The target is the anti-sigma factor antagonist from Proteinivorax.

Target sequence, whose residues carry no prefix: MNIKFIYENNCIIAVVDGELDHHTGGKVREKLKKEIEKDLASNLIIDCEKLKFMDSSGLGVILGRYKELSAKDCNLILSGLRPNIKKVINLSGVDKIIKCYPDLNSAKSAVKEEY

Starting antibody Fv, with heavy (H:) and light (L:) chains each numbered sequentially: VH: EVQLQQSGPELVQPGASVKISCKTSGYRFTSYGTHWVKQSHGKSLEWIGGIKGRSGKISYKQSFKDKATLTVDKSSSTAYMELNSLTSEDSAVYYCATNNATYWGQGTLVTVSA VL: DILLTQSPAILSVSPGERVSFSCRASQSVLQLLHWFQQRINGSPRLLIEYGIYLASGIPSRFSGSGSGTDFTLTINSVESEDIADYYCQQLLSDPYTFGSGTKLEIK

In silico complex, binder last:
């Protein structure tokens, strides 16, 4: 599981590559928390194009970052969900509270228009 | 180190108001909001409301909307809760906490004399 | 308002026993549930965040499980310092309600 951070136009873009589950969730959680605590941007986009698998512990990582960002009047956005990940997000109802876009460019465009 | 230091205990008469302070240190005040919680003796915790540190946006539980007033002073990193028109039902320990619930004040005992 | 029902109201166990606390929500709260410990005369202390994640500084004998409407806090091997009240809180929507609590007693 690898995460890269890109800073761009009041966004932190977290590019995730691998699997987000109970084995990897703790590390991913801590890396995201540390970036959010820097207060360097108002939007976090998690780019999921290379995210291969996610389970309920992965949902907890995402929901926790959503609550942390909301407490700061900041936003969490998901982009590039693969069909198997999108199914998990939809069945859990997380897409009702976290905005999801088909790709990173769509997410960036939405941020510029709204923020 | 993160700390939330609350003002001391209050003994007040029915009908009075009280203002509880919650001074924060060890973190950036705008990075967290503040929640307020009531706990009557021997009873559960009850969320009163919260105020966001950056925007100042406030939310209240409906039953506290006319009882409590939440404010912040960003320059002193202090959150406040004012309780008005006090009755014996308002006697409780009141806590402040960060929005993520990680850090809690020590509590402020408010006693409304009969 | 989302109601949280904690059961049982009181647990009485011996040191070293495994104990579980139940919290049920009136509607799904996803993973947005915290567990707290409150010792006598103390402030609430965060144990488990977001259903399953151990908070910083909390002993590994504590664990959380569940999602949606049913959540469990477990202490694998109870120690005397664990005498306290235990509360759940939902974080999905305001008002951010708490459960009624479960008191843990040591025999």
């Amino acid at each position: 599981m690898n995460i890269k951070f890109i800073y761009e136009n009041n966004c932190i873009i977290a590019v995730v590559d691998g699997e987000l589950d109970h084995h990897t969730g703790g590390k991913v959680r801590e890396k995201l928390k540390k970036e959010i605590e820097k207060d360097l941007a108002s939007n976090l986009i998690i780019d999921c194009e290379k995210l291969k698998f996610m389970d309920s512990s992965g949902l907890g990582v995402i929901l926790g970052r959503y609550k942390e960002l909301s407490a700061k009047d900041c936003n969490l956005i998901l982009s590039g969900l693969r069909p198997n990940i999108k199914k998990v997000i939809n069945l859990s109802g997380v897409d009702k509270i976290i905005k999801c876009y088909p790709d990173l460019n769509s997410a960036k465009s939405a941020v510029k228009e709204e923020y | 180190e993160v700390q939330l230091q609350q003002s001391g205990p209050e003994l007040v008469q029915p009908g009075a108001s009280v203002k509880i302070s919650c001074k924060t240190s060890g973190y950036r005040f705008t990075s967290y909001g503040t929640h307020w919680v009531k706990q009557s003796h021997g009873k559960s915790l009850e969320w009163i409301g919260g105020i966001k540190g950056r925007s100042g946006k406030i939310s209240y539980k409906q039953s506290f909307k006319d009882k409590a007033t939440l404010t912040v002073d960003k320059s002193s990193s202090t959150a406040y809760m004012e309780l008005n028109s006090l009755t014996s039902e308002d006697s409780a320990v009141y806590y402040c906490a960060t929005n993520n619930a990680t850090y809690w004040g020590q509590g402020t005992l408010v006693t409304v004399s009969a | 308002d989302i109601l949280l029902t904690q059961s049982p109201a009181i647990l009485s166990v011996s040191p070293g026993e495994r104990v579980s606390f139940s919290c049920r929500a009136s509607q799904s709260v996803l993973q947005l549930l915290h567990w707290f410990q409150q010792r006598i005369n103390g402030s609430p202390r965060l144990l488990i965040e977001y259903g399953i994640y151990l908070a910083s500084g909390i002993p590994s004998r504590f664990s959380g499980s569940g999602s949606g409407t049913d959540f469990t806090l477990t202490i694998n091997s109870v120690e005397s310092e664990d005498i306290a009240d235990y509360y759940c809180q939902q974080l999905l929507s305001d008002p951010y309600t708490f459960g009624s609590g479960t008191k843990l007693e040591i025999k």

All structures and binding outcomes here are computed predictions, not measurements.

## Step 1: H:R54Y

Is the H:R54Y variant predicted to be a stronger binder than the starting design, or a weaker one? A far weaker one.

In CDR-H2, H:R54 hydrogen-bonds to the backbone of target K72. With tyrosine there, the complex cannot be modelled reliably, so the new contacts are unknown. A rigid ring may fit poorly where a flexible chain sat, but that is a guess. The starting sequence remains the working design.

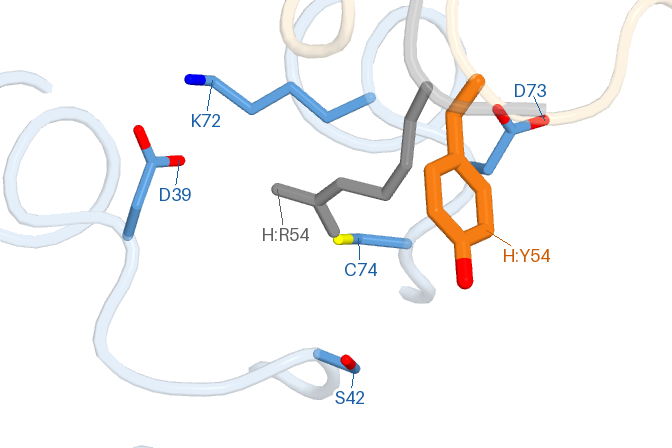
H:R54Y, with the old side chain gray, the new one orange, and target D39, S42, K72, D73 and C74 blue. Throughout, dashed lines are the polar contacts of just the one model drawn; the description keeps to bonds found in a majority of the models.

## Step 2: H:S55A

If H:S55A is made, would you expect stronger or weaker binding? Weaker, by the prediction.

This CDR-H2 serine hydrogen-bonds to target D73 through both backbone and side chain. Alanine keeps the backbone bond and rests against D73, but has no hydroxyl to offer the carboxylate, which probably explains the loss. The loop also adjusts: H:G53 gains a backbone bond with A71, and H:R54 trades the K72 backbone for S42. Serine stays.

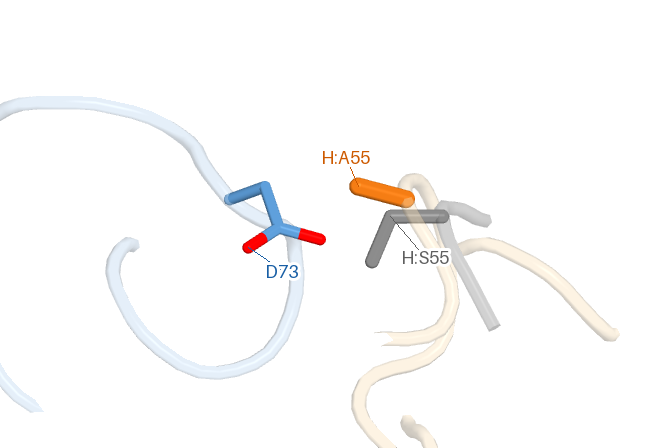
H:S55A beside target D73.

## Step 3: L:E49D

Does the L:E49D variant bind less or more avidly than the working design? About equally, as modelled.

This framework glutamate forms a salt bridge with target R29, and so does aspartate, despite being a carbon shorter. The pairing seems to tolerate either reach, and the swap is not kept.

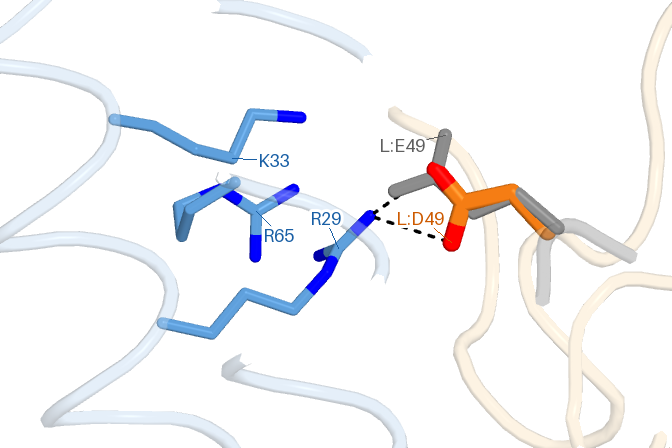
L:E49D with target R29, K33 and R65.

## Step 4: H:N99E

Which better describes the H:N99E variant, a stronger binder or a weaker one? A stronger one, in the prediction.

Asparagine and glutamate both lie against target A71 from CDR-H3, while elsewhere H:K52 loses its salt bridge with D73. The added negative charge finds no evident partner, so the contacts do not explain the gain. H:N99E enters the working design.

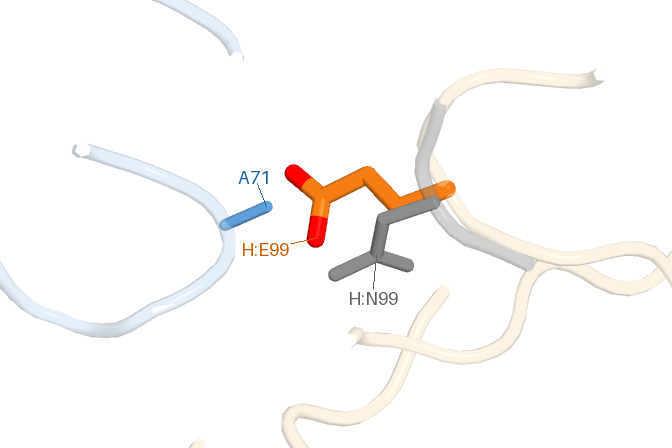
H:N99E next to target A71.

## Step 5: L:Y53N

With L:Y53N added, would you call the result a stronger or weaker binder? Stronger, as computed.

The CDR-L2 tyrosine leans on target R29, G60 and V61 and hydrogen-bonds to the backbone of S57. Asparagine gives up the ring's packing but bonds to both the backbone and the side chain of S57, suggesting that a compact amide suits this polar spot.

Wider shifts may contribute too. L:L30 moves from L63 to G93 and I97, and H:R28 gains a hydrogen bond to the E37 backbone, while the links from H:S31 to D39 and from L:E49 to R29 disappear. The swap is carried forward.

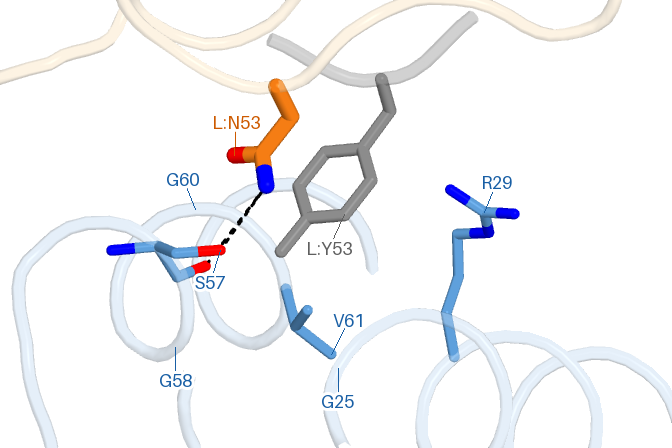
L:Y53N among target residues including R29, S57, G60 and V61.

## Step 6: L:Y50Q

Can you tell whether L:Y50Q makes the working design bind less or more avidly? Far less avidly, the prediction says.

From CDR-L2, L:Y50 covers target G60, L63, G64 and K67 along one face of a helix. Glycines leave a helix's backbone exposed, so a flat ring can settle close. Glutamine retains only the G64 contact, and losing that broad fit is the likely cost.

Elsewhere, L:L30 slips from G93 back to L63, H:R28 lets go of E37, and H:R54 loses a salt bridge it has by now formed with D39. New contacts from L:E49 and L:N53 to R29 do not compensate, and tyrosine stays.

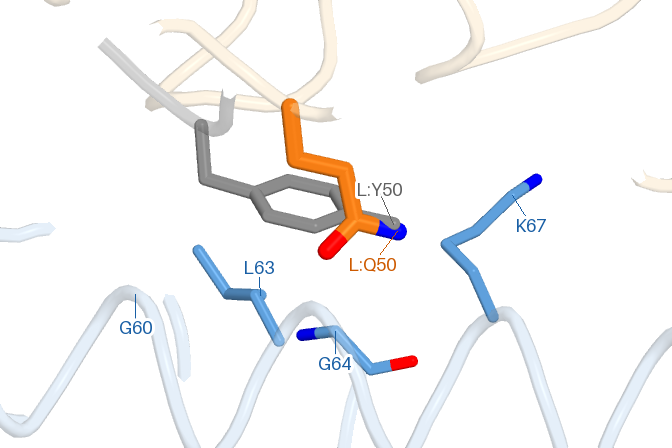
L:Y50Q with target G60, L63, G64 and K67.

## Step 7: L:L30I

Is the L:L30I variant a stronger binder than the working design, or a weaker one? It is predicted to be stronger.

Leucine at this CDR-L1 position touches target G93 and I97. Isoleucine keeps both and adds S92 and V94. The side chains are the same size, but isoleucine branches nearer the backbone, a shape that appears to match this largely nonpolar patch better. It joins H:N99E and L:Y53N in the working design.

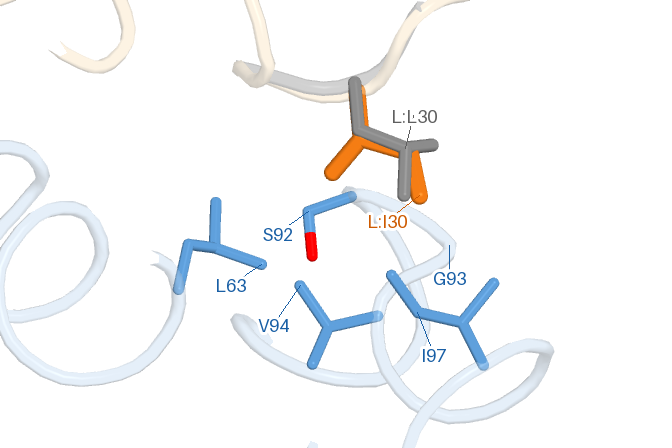
L:L30I with target L63, S92, G93, V94 and I97.

## Step 8: H:T102E

If H:T102E is made, is binding stronger or weaker? Neither; it is predicted to be comparable.

The CDR-H3 threonine has no lasting contact with the target, and glutamate only grazes R29, probably too loosely for the opposite charges to matter. L:E49 regains its salt bridge with R29, with no net benefit. The swap is set aside.

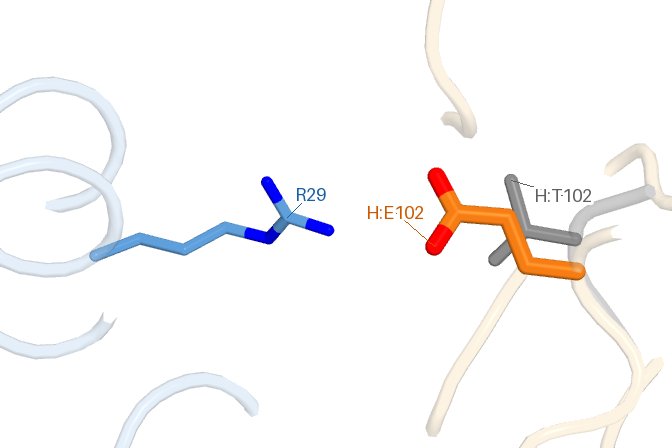
H:T102E near target R29.

## Step 9: H:R54Q

Would the H:R54Q variant bind less or more avidly? About as avidly as before, by the computation.

In the working design, H:R54 forms a salt bridge with target D39 but also sits near the positive charge of K72. Neutral glutamine makes no persistent contact. Removing an attraction and a repulsion together may roughly cancel out, and arginine is retained.

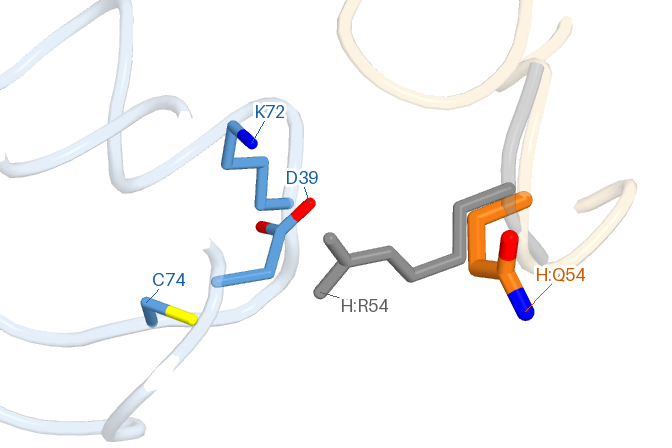
H:R54Q with target D39, K72 and C74.

## Step 10: H:G33R

Does H:G33R give a stronger binder or a weaker one? Neither; its modelled binding is equivalent.

The CDR-H1 glycine just brushes target A71, and the much longer arginine finds no stable partner on the target. Elsewhere, H:K52 recovers its salt bridge with D73 and L:Y96 gains a hydrogen bond to K67. Why these additions bring no gain is unclear. Glycine stays.

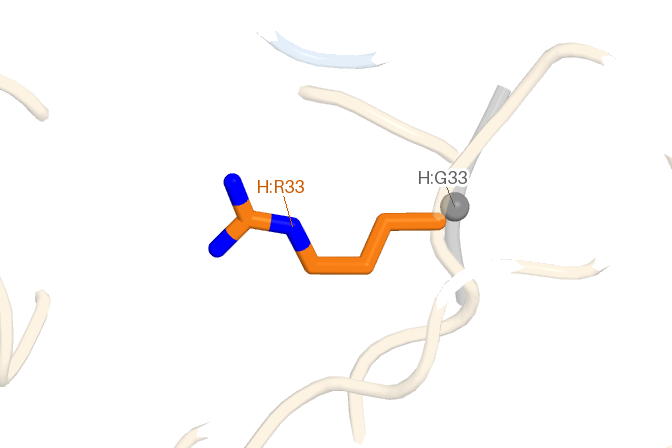
H:G33R, with no target residue close enough to be drawn.

## Step 11: L:L32W

Suppose L:L32W is made: would you expect a stronger or weaker binder? Much weaker, according to the prediction.

In CDR-L1, L:L32 nestles against target L63 and K67. Tryptophan keeps these and reaches Y66 and I97 as well, but L:I30 loses its own hold on I97. The bulky ring plausibly crowds a region that already fits, so touching more residues need not mean binding better. Leucine is kept.

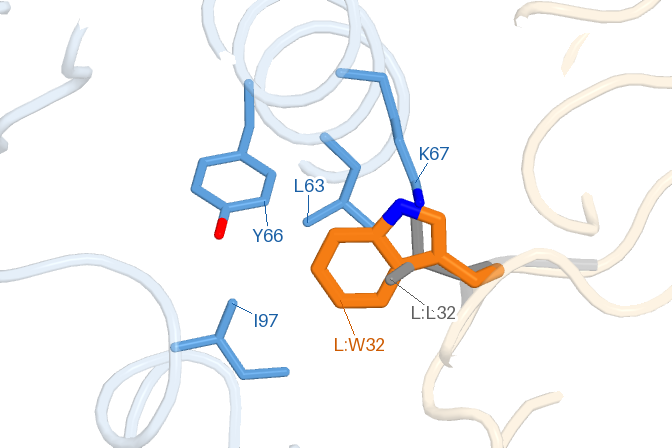
L:L32W with target L63, Y66, K67 and I97.

## Step 12: H:S31G

Is the target bound less or more avidly after H:S31G? About equally, as computed.

By now this CDR-H1 serine only skims target E68, A71 and K72. Glycine keeps a faint contact with K72, and the salt bridge from L:E49 to R29 returns. The serine side chain seems to contribute little, and the working design is unchanged.

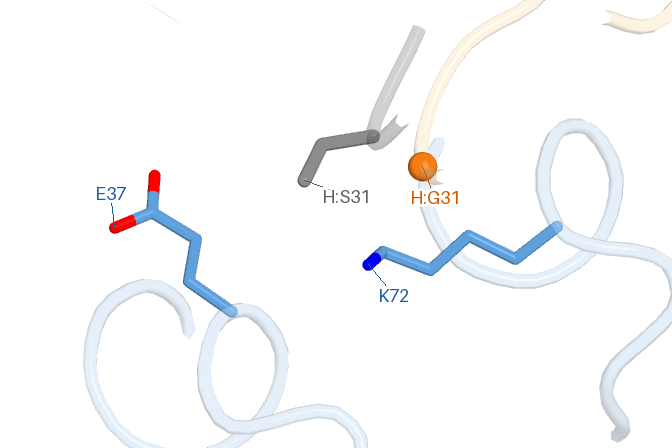
H:S31G near target E37 and K72.

## Step 13: H:R54K

Which would you call the H:R54K variant, stronger or weaker? Neither; it is expected to bind equivalently.

Lysine preserves the positive charge, yet loses the salt bridge with target D39 and makes only glancing contact with K72. Together with the glutamine result, this suggests the bridge is dispensable. Tyrosine's poor showing, on an earlier design, then more likely reflects its ring than the missing arginine. The swap is not adopted.

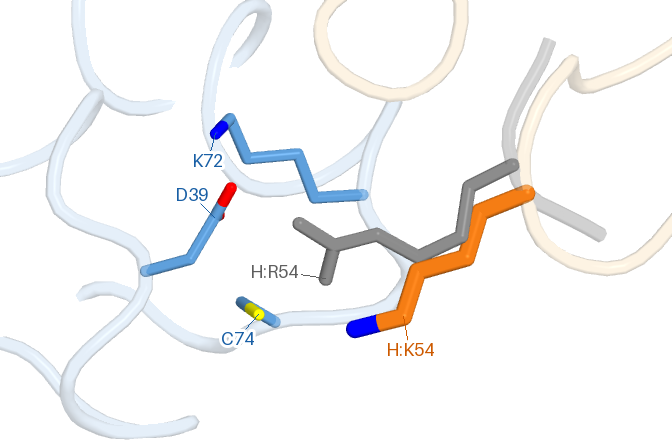
H:R54K with target D39, K72 and C74.

## Step 14: L:L91I

If L:L91I is made, does binding strengthen or weaken? Neither; the prediction is much as before.

This CDR-L3 leucine hydrogen-bonds to target K67 through its own backbone, which isoleucine does too. Isoleucine adds some packing against K67, and L:E49 again pairs with R29, without an overall gain. A position that works through its backbone may care little about such a mild swap. Leucine remains.

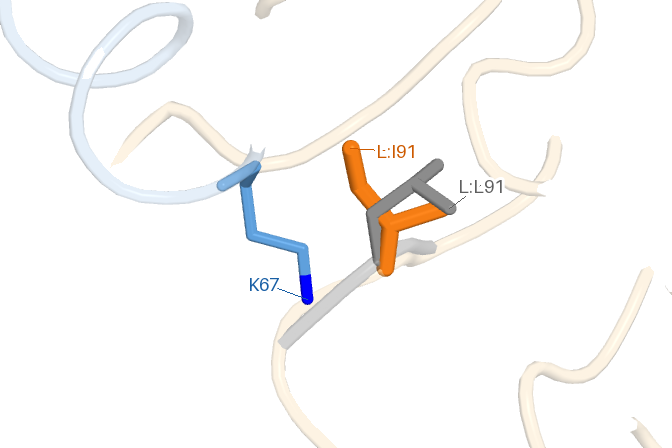
L:L91I beside target K67.

## Step 15: H:R28S

Would you say the H:R28S variant binds less or more avidly? About equally avidly, as modelled.

From CDR-H1, H:R28 hydrogen-bonds to the backbone of target E37 and forms a salt bridge with D39. Serine holds on to neither. Such polar contacts may be worth little here because water competes for them and a long side chain must give up mobility to make them. The swap is left out.

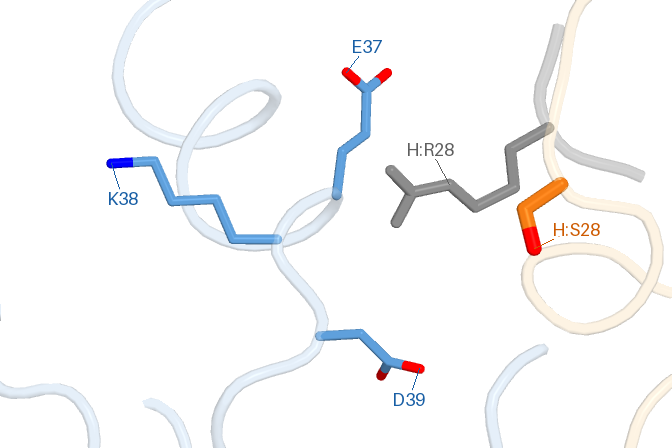
H:R28S with target E37, K38 and D39.

## What the target wants

The best design carries H:N99E, L:Y53N and L:L30I, and is predicted to bind far better than the start, with a confidently modelled interface.

Its sequence is: VH: EVQLQQSGPELVQPGASVKISCKTSGYRFTSYGTHWVKQSHGKSLEWIGGIKGRSGKISYKQSFKDKATLTVDKSSSTAYMELNSLTSEDSAVYYCATENATYWGQGTLVTVSA VL: DILLTQSPAILSVSPGERVSFSCRASQSVIQLLHWFQQRINGSPRLLIEYGINLASGIPSRFSGSGSGTDFTLTINSVESEDIADYYCQQLLSDPYTFGSGTKLEIK

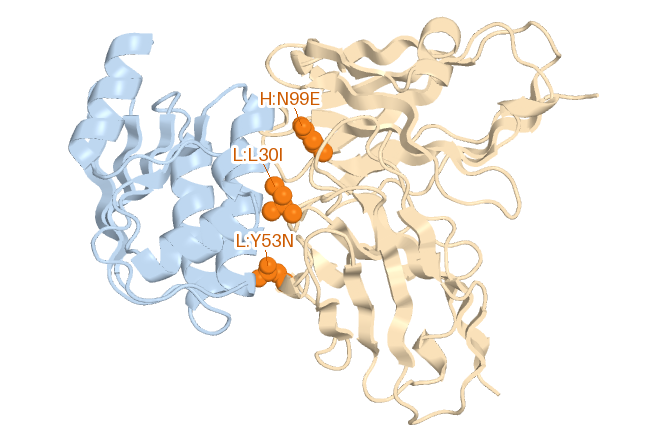
The whole final complex, with the target pale blue, the binder pale orange, and the side chains changed from the start as orange spheres.

The predictions favor a light chain fitted closely to the target's helical surface from S56 to K67 and the neighboring patch from S92 to I97. That means an aromatic ring at L:50 over G60 and G64, a medium-sized hydrophobic residue at L:32 against L63 and K67, isoleucine at L:30, and a small amide at L:53 to bond with S57. The backbone of L:91 also holds K67, with either leucine or isoleucine.

On the heavy chain, they favor serine over alanine at H:55, judged on the starting design, and glutamate over asparagine at H:99, for reasons the contacts leave open. Salt bridges look less important: those from H:R28 and H:R54 to D39 can each go at little predicted cost, and no variant that restores the one from L:E49 to R29 comes out ahead.

The swaps most worth avoiding, on these predictions, are trading the L:Y50 ring for glutamine, enlarging L:L32 to tryptophan, and placing tyrosine at H:54.